Antibody Fv variants against sulfurtransferase complex subunit TusB

The target is TusB from Budviciaceae: MLHTVSHSPYQIDMNTLSNAVGQSDVLVLMQDSVTAALKESRWLALLIQRNPINIYVLREDIEARGLLLLIDSRVEIIDYSGLVDLSVNHYPQVNW

The starting Fv is: VH: EVQLVQSGAEVKKPGSSVKVSCKASGYTFTDYRISWVRQAPGQGLEWMGVINAYNGRTNYAQKFQGRVTITADESTSTAYMELSSLRSEDTAVYYCARSRDYLYSYFDYWGQGTLVTVSS VL: NFMLTQPHSVSESPGKTVTISCTRSSGNIGYRIRQWYQQRPGSAPTTVIYEGNKRPSGVPDRFSGSIDSSSNSASLTISGLKTEDEADYYCQSSYVSSRTRVFGGGTKLTVL

Folding the sequences together gives this model.
Amino acid sequence: MLHTVSHSPYQIDMNTLSNAVGQSDVLVLMQDSVTAALKESRWLALLIQRNPINIYVLREDIEARGLLLLIDSRVEIIDYSGLVDLSVNHYPQVNW
Amino acid sequence: EVQLVQSGAEVKKPGSSVKVSCKASGYTFTDYRISWVRQAPGQGLEWMGVINAYNGRTNYAQKFQGRVTITADESTSTAYMELSSLRSEDTAVYYCARSRDYLYSYFDYWGQGTLVTVSS
Amino acid sequence: NFMLTQPHSVSESPGKTVTISCTRSSGNIGYRIRQWYQQRPGSAPTTVIYEGNKRPSGVPDRFSGSIDSSSNSASLTISGLKTEDEADYYCQSSYVSSRTRVFGGGTKLTVL
């Protein structure tokens, strides 16, 4: 299953998200949600604690916000073409 | 000032193993991935595998699965590639290369290469 | 898994333009060719194109990358050829589900 998140972590229930993402699912952070992927983010700690690892952040959104060097190394960076590749291999898609 | 410095050339017999080192300097080692790429004489580049230096997670090309082991030592900022059950076709120059992620960023710095010769 | 096919060699005269193709064996090539590398003899490769069409700092603007959906290929174009451009060139893509990378077979560019 592919989970996509666009809203700020302050605007969504991060506990519900963390509980919904299974071990073989993929999570992609985009738009304002990319702040959850920052090195000292309390939201990243929550996500990783439950589901240790198919967490991606959209490169275009972190570059637009000047955040590229601040992204935690446990999160993988992808671009739009990578997002399309993930969507082919992980379905259904759930938007948060 | 980023550097990747590899161990010296090696001559090995078939059936043995080789372990090549790649010492990183000039950056925060755990922020980047290290890939290993080889090139047989007169041949093209062949990607072997990658490690995330932060958590030690690896992915290997299918051709090398079961024979290659990539490790990283954070305390020395050094990545290692070990190739076992060597054959003559494993004669190649082995490069380490750095990228920001597993799949999408380019290799911005390369080691100087390590020649491994496998001969009977 | 798909393969990336490049012509074995290409040649062209100084000052002219050359195009090197990279064709994906199955599926849509579109956004999946990411990088082009240059390798001069005896040296490690260097990047000349990333993300399909972007240049790293220090790479001349006579190097460009493109996608041609009609031929299911990506291309590296080098205009105003110089003798220093004589090298091997590799395209690179990825297998997303296995988190692994793949190089094309390489193309030797000769500048005559």
């Amino acid at each position: 299953m592919l989970h996509t998140v666009s809203h700020s972590p302050y605007q969504i229930d991060m506990n519900t998200l963390s509980n919904a993402v299974g071990q073989s699912d993929v999570l992609v952070l985009m738009q304002d949600s990319v702040t959850a992927a920052l090195k000292e983010s309390r939201w990243l700690a929550l996500l990783i604690q439950r589901n240790p690892i198919n967490i991606y952040v959209l490169r275009e959104d972190i570059e637009a916000r000047g955040l590229l060097l601040l992204i935690d190394s446990r999160v993988e960076i992808i671009d739009y073409s990578g997002l399309v590749d993930l969507s082919v291999n992980h379905y259904p898609q759930v938007n948060w | 000032e980023v550097q990747l410095v590899q161990s010296g050339a090696e001559v090995k017999k078939p059936g043995s193993s080789v372990k090549v080192s790649c010492k990183a300097s000039g950056y925060t080692f755990t922020d980047y991935r290290i890939s290993w790429v080889r090139q047989a004489p007169g041949q093209g580049l062949e990607w072997m595998g990658v490690i995330n230096a932060y958590n030690g997670r690896t992915n290997y090309a299918q051709k090398f699965q079961g024979r290659v082991t990539i490790t990283a030592d954070e305390s020395t900022s050094t990545a290692y590639m070990e190739l076992s059950s060597l054959r003559s076709e494993d004669t190649a120059v082995y490069y380490c290369a750095r990228s920001r992620d597993y799949l999408y960023s380019y290799f911005d710095y390369w080691g100087q290469g390590t020649l491994v010769t496998v001969s009977s | 898994n798909f393969m990336l096919t490049q012509p074995h060699s290409v040649s062209e005269s100084p000052g002219k333009t050359v195009t090197i193709s990279c064709t994906r064996s199955s599926g849509n090539i579109g956004y999946r060719i990411r990088q082009w590398y240059q390798q001069r003899p005896g040296s490690a490769p260097t990047t000349v194109i990333y993300e399909g069409n972007k240049r790293p700092s220090g790479v001349p603007d006579r190097f460009s990358g493109s996608i041609d959906s009609s031929s299911n290929s990506a291309s590296l174009t080098i205009s105003g050829l110089k003798t220093e451009d004589e090298a091997d060139y590799y395209c690179q893509s990825s297998y997303v589900s296995s988190r692994t990378r793949v190089f094309g077979g390489g193309t030797k560019l000769t500048v005559l």

The site comprises the TusB strands N54–Y56 and E76–I78, the neighboring loops, and helical residues at R59 and between S81 and N89. Numbering is sequential along each chain. Binder residues are labelled heavy-chain or light-chain, and unlabelled residues belong to the target. All structures and binding changes are computed predictions rather than measurements. Each round modifies the working design, the best variant so far, beginning with a starting Fv that has no reliable placement on the target.

In round 1, light-chain V96→A is neither a gain nor a loss in predicted binding. The CDR-L3 alanine rests against target D85 and L86, and its backbone hydrogen-bonds to D85. The uncertain starting pose prevents a comparison with valine, which is retained.

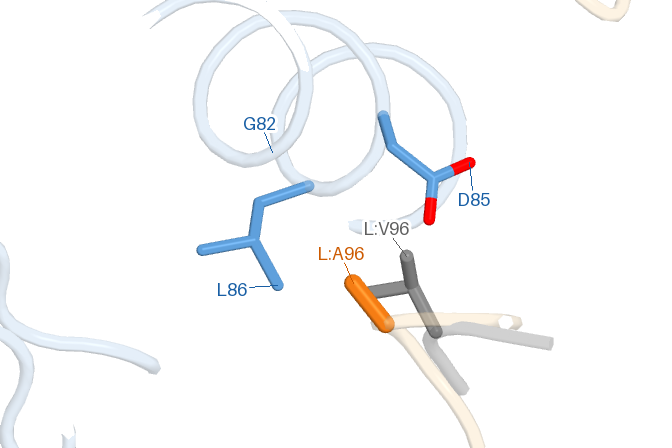
Light-chain V96→A is shown with the old side chain in gray, the new one in orange and target G82, D85 and L86 in blue. Each close-up shows one of several predicted models, with close polar atoms joined by dashes; the text follows the consensus of the predictions, so the two can differ.

In round 2, introducing heavy-chain Y54→D / light-chain R99→M decreases predicted affinity. The pair replaces a CDR-H2 aromatic ring with an acid and removes a positive charge from CDR-L3. Neither design is placed reliably, so contacts cannot explain the loss, and both substitutions are dropped.

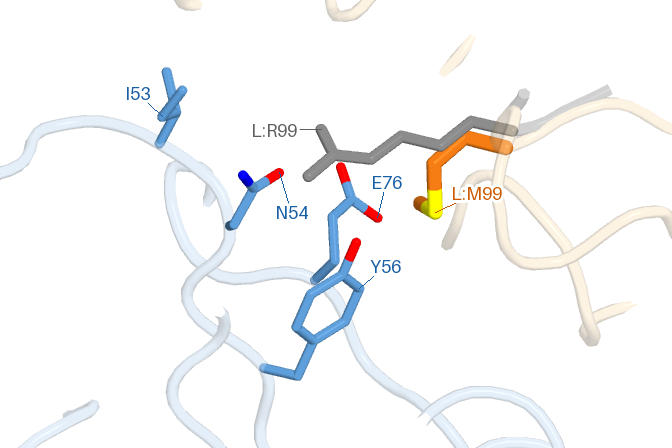
Light-chain R99→M is shown with target I53, N54, Y56 and E76.

In round 3, the modelled grip of the heavy-chain D31→Q / R33→Y variant loosens. Two CDR-H1 charges disappear together and the pose remains uncertain, so the effect cannot be assigned to either. The starting Fv remains the working design.

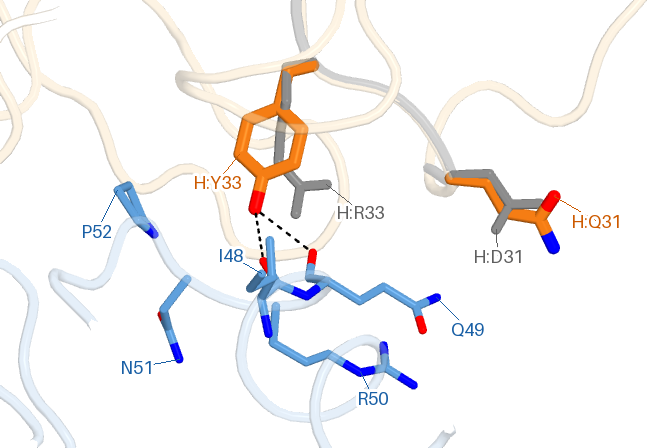
Heavy-chain D31→Q / R33→Y is shown with target I48–P52, the old binder overlaid on the new pose.

In round 4, heavy-chain N55→D, taken on its own, is predicted to favor binding. The CDR-H2 aspartate makes only slight contact with target R74. Because it adds negative charge with little change in shape, attraction to that arginine is a plausible cause. The substitution is carried forward.

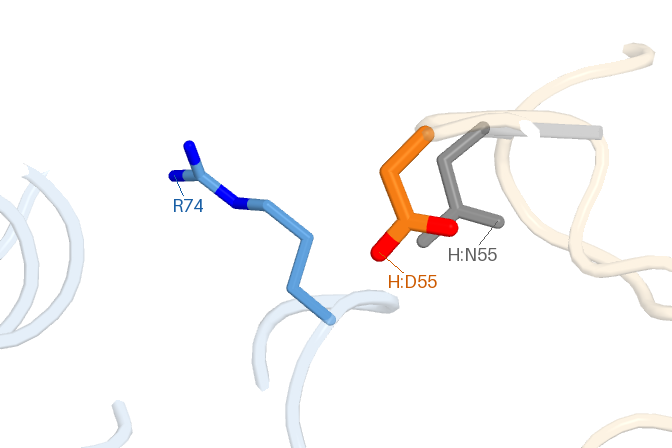
Heavy-chain N55→D is shown with target R74.

In round 5, heavy-chain L103→N / light-chain Y31→G improves on the working design in predicted binding. The CDR-H3 leucine's backbone hydrogen bond to target E76 gives way to a glancing contact from asparagine. In CDR-L1, neither tyrosine nor glycine touches the target consistently. Light-chain V96 and S97 also lose their packing against D85 and N89, respectively. These contacts do not account for the gain. Both substitutions enter the working design.

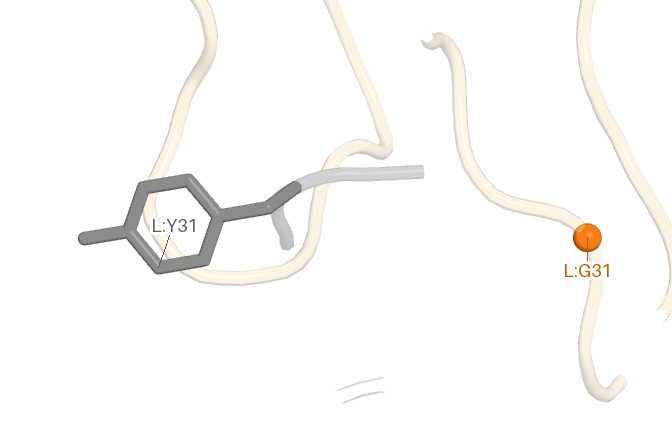
Light-chain Y31→G is shown with the old binder overlaid on the new pose and no target residue near enough to draw.

In round 6, introducing heavy-chain D31→E leaves predicted affinity about the same. Either acid forms a salt bridge with target K39, suggesting that this pairing tolerates an extra methylene. Aspartate stays.

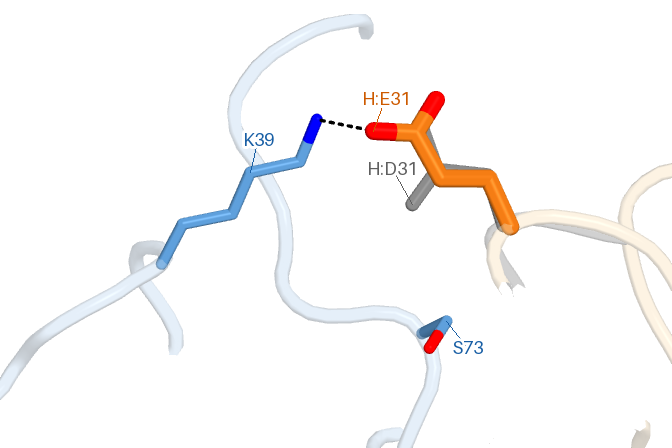
Heavy-chain D31→E is shown with target K39 and S73.

In round 7, the modelled grip of the heavy-chain T30→N variant neither tightens nor loosens. Both CDR-H1 residues hydrogen-bond to target S73 through their backbone, which probably makes the side-chain exchange unimportant. Threonine is retained.

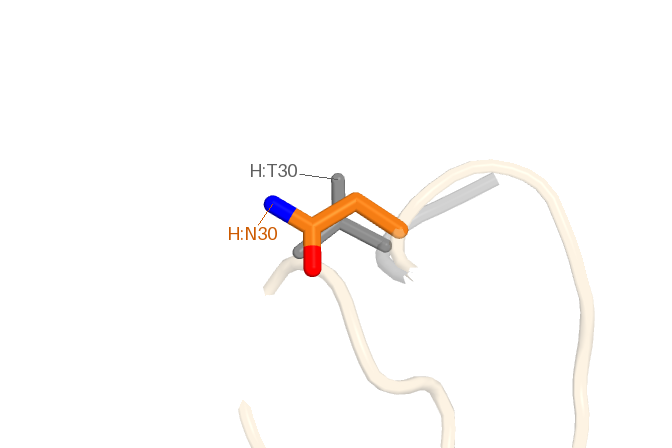
Heavy-chain T30→N is shown with no target residue near enough to draw.

In round 8, heavy-chain D101→N alone is computed to favor binding. The CDR-H3 aspartate sits near the similarly charged target E76, whereas neutral asparagine lies against I77. Relief of repulsion is the likely benefit. Heavy-chain Y102 moves its contact from E76 to I77, heavy-chain D55 settles against R74, and light-chain R99 meets E76, although heavy-chain R100 loses a hydrogen bond to the I71 backbone. The substitution is kept.

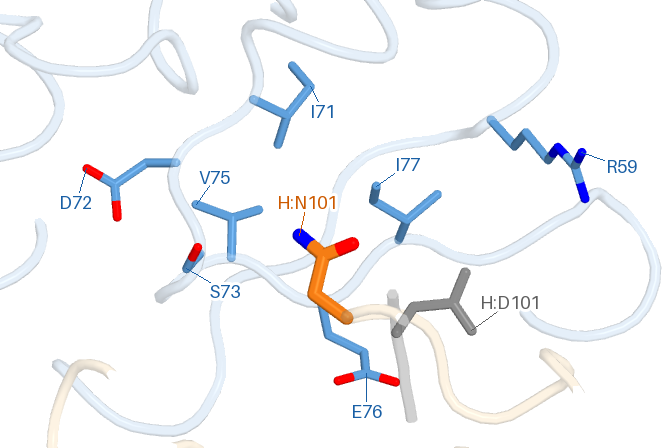
Heavy-chain D101→N is shown with target R59, I71–S73 and V75–I77.

In round 9, heavy-chain N103→L is an improvement in predicted binding. The restored leucine keeps the backbone hydrogen bond that asparagine now makes to target E76, packs against E76 and I78, and pairs its backbone with that of I77. A nonpolar side chain plausibly helps seat CDR-H3 along this strand. Heavy-chain R57 gains a hydrogen bond to N54 and light-chain R32 engages S81 and D85, while heavy-chain T30 loses its bond to S73. Leucine is carried forward. This hints that light-chain Y31→G supplies the gain in round 5, but the background differs and no variant isolates it.

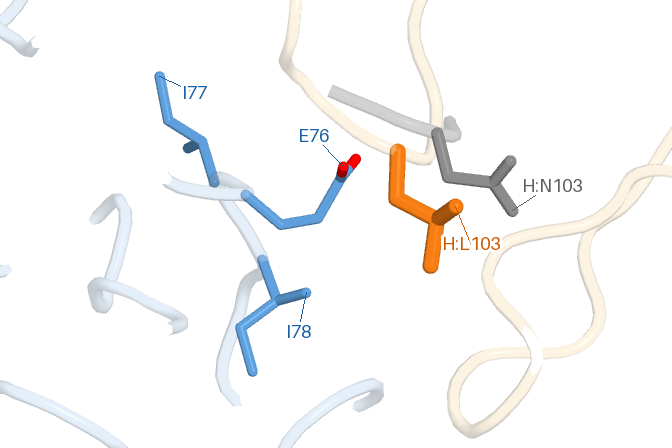
Heavy-chain N103→L is shown with target E76, I77 and I78.

In round 10, introducing light-chain R34→S sharply decreases predicted affinity. The CDR-L1 arginine forms a salt bridge with target D79 and a hydrogen bond to S81, and the short, neutral serine maintains neither. Light-chain R32 also loses contacts with S81 and D85 and, along with light-chain K54, approaches the positive R59. The arginine thus seems both to anchor the loop and to position its neighbors, and it is retained.

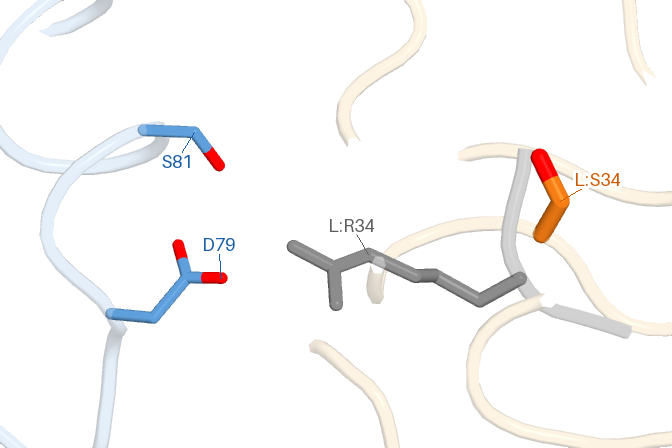
Light-chain R34→S is shown with target D79 and S81.

In round 11, the modelled grip of the heavy-chain N101→W variant loosens. In the working design, asparagine hydrogen-bonds to the backbone of target D72 and V75, and its own backbone pairs with that of I77. Tryptophan lies against I71, E76 and I77 but makes none of these bonds, and heavy-chain Y102 loses its packing against R59. Bulk appears to be a poor exchange for a small amide here, so asparagine stays.

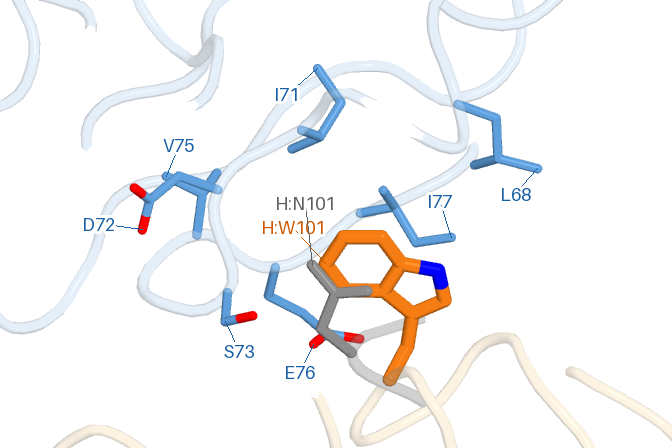
Heavy-chain N101→W is shown with target L68, I71–S73 and V75–I77.

In round 12, light-chain E51→Q by itself is predicted to strongly disfavor binding. The CDR-L2 salt bridge to target R59 becomes a hydrogen bond. Light-chain R32 also loses its bond to the S81 backbone, and light-chain R99 its contact with N54. Since glutamine nearly matches glutamate in shape, the missing charge is the probable cause. Glutamate is kept.

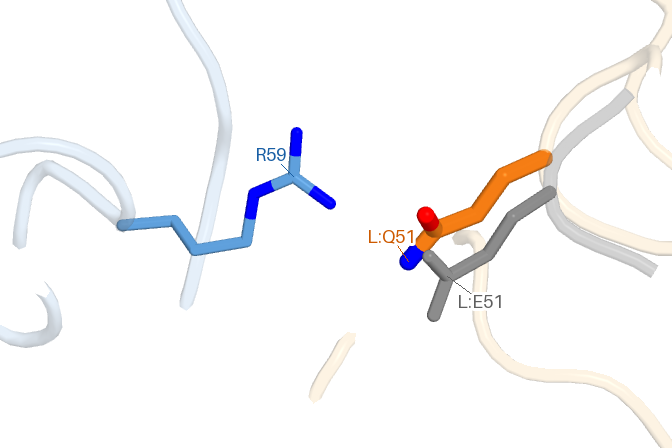
Light-chain E51→Q is shown with target R59.

In round 13, heavy-chain D55→S is a large step backward in predicted binding. Aspartate rests against target R74, whereas serine has no persistent contact, and the backbone of light-chain V96 loses its hydrogen bond to Y56. As in round 4, an acid seems to suit this position better than a neutral polar group. The working design is unchanged.

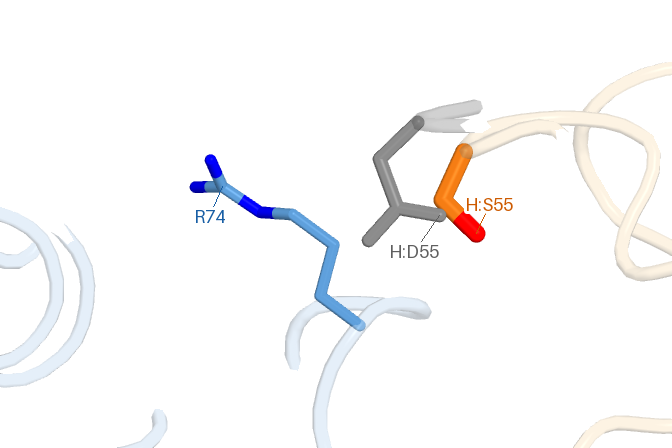
Heavy-chain D55→S is shown with target R74.

In round 14, introducing heavy-chain D55→R / Y102→W greatly decreases predicted affinity. Arginine still contacts target R74 but brings two positive charges together. In CDR-H3, tryptophan keeps tyrosine's contacts with R59 and I77 but loses I78. Repulsion and poorer ring fit could each contribute, and this variant cannot separate them. Neither substitution is kept.

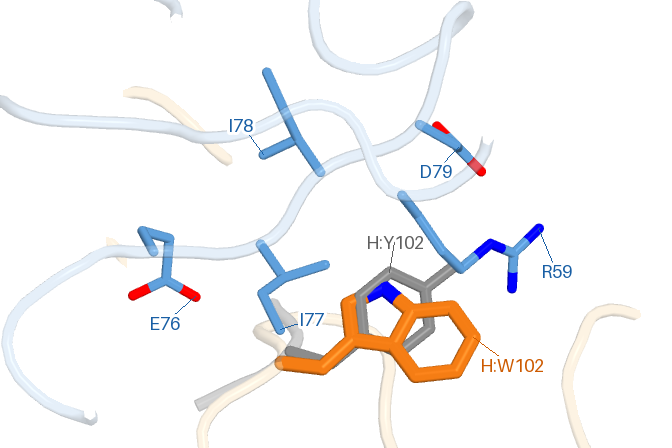
Heavy-chain Y102→W is shown with target R59 and E76–D79.

In round 15, the modelled grip of the heavy-chain D55→E variant loosens. Both acids lie against target R74. However, heavy-chain R57 and light-chain R99 lose contacts with N54, the latter gaining a hydrogen bond to the I53 backbone. The loss is smaller than with serine, which suggests that charge helps but side-chain length also matters. Aspartate remains.

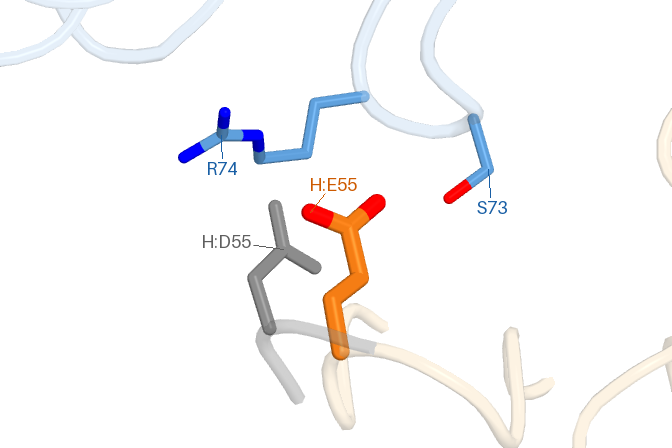
Heavy-chain D55→E is shown with target S73 and R74.

In round 16, heavy-chain Y102→L, taken on its own, is computed to strongly disfavor binding. Tyrosine spans target R59, I77 and I78, while leucine makes only a backbone hydrogen bond to E76. The pose shifts, and light-chain hydrogen bonds to Y56, S81 and H90 disappear. The flat ring may therefore help orient the whole Fv, and tyrosine is retained.

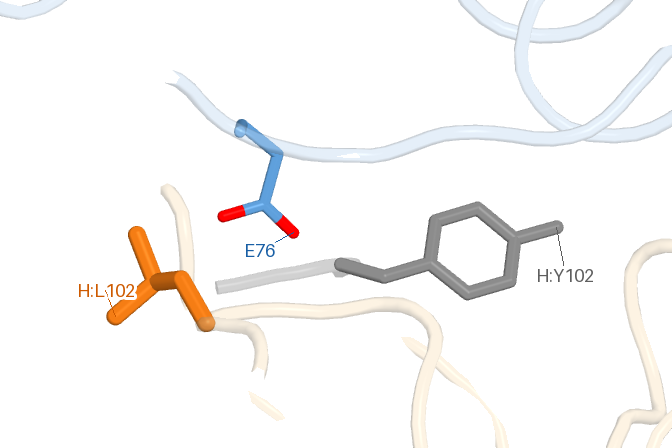
Heavy-chain Y102→L is shown with target E76, the old binder overlaid on the new pose.

The best design overall comes from round 9 and differs from the start by heavy-chain N55→D / D101→N and light-chain Y31→G. It has a confidently modelled interface and far better predicted binding than the starting Fv.

Its sequence is: VH: EVQLVQSGAEVKKPGSSVKVSCKASGYTFTDYRISWVRQAPGQGLEWMGVINAYDGRTNYAQKFQGRVTITADESTSTAYMELSSLRSEDTAVYYCARSRNYLYSYFDYWGQGTLVTVSS VL: NFMLTQPHSVSESPGKTVTISCTRSSGNIGGRIRQWYQQRPGSAPTTVIYEGNKRPSGVPDRFSGSIDSSSNSASLTISGLKTEDEADYYCQSSYVSSRTRVFGGGTKLTVL

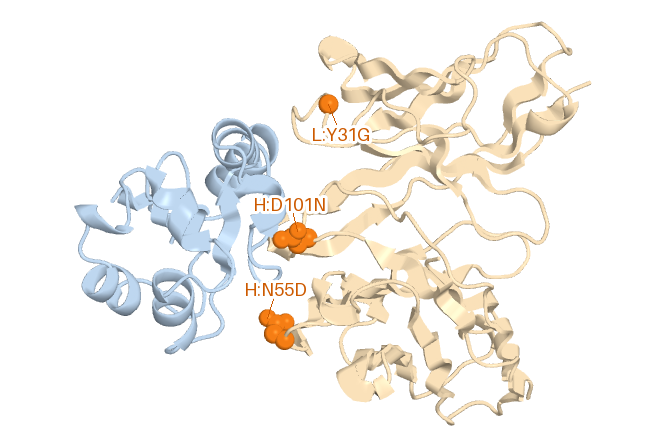
The final complex is shown with the target in pale blue, the binder in pale orange and the side chains that differ from the start as orange spheres.

Against TusB, the predictions favor a CDR-H3 that lies along the target's E76–I78 strand. Heavy-chain N101 supplies a small neutral amide for bonding to the target backbone, heavy-chain Y102 an aromatic ring across R59, I77 and I78, and heavy-chain L103 nonpolar packing. Around this core they favor complementary charges: light-chain R34 opposite D79, light-chain E51 opposite R59, and the short acid of heavy-chain D55 beside R74. Salt bridges from heavy-chain R33 to E76 and light-chain R32 to D85 also appear in the model, though neither is tested alone. The predictions argue against an acid or a bulky ring at heavy-chain 101, leucine at heavy-chain 102, a neutral or longer side chain at heavy-chain 55, and removal of the charge at light-chain 34 or 51.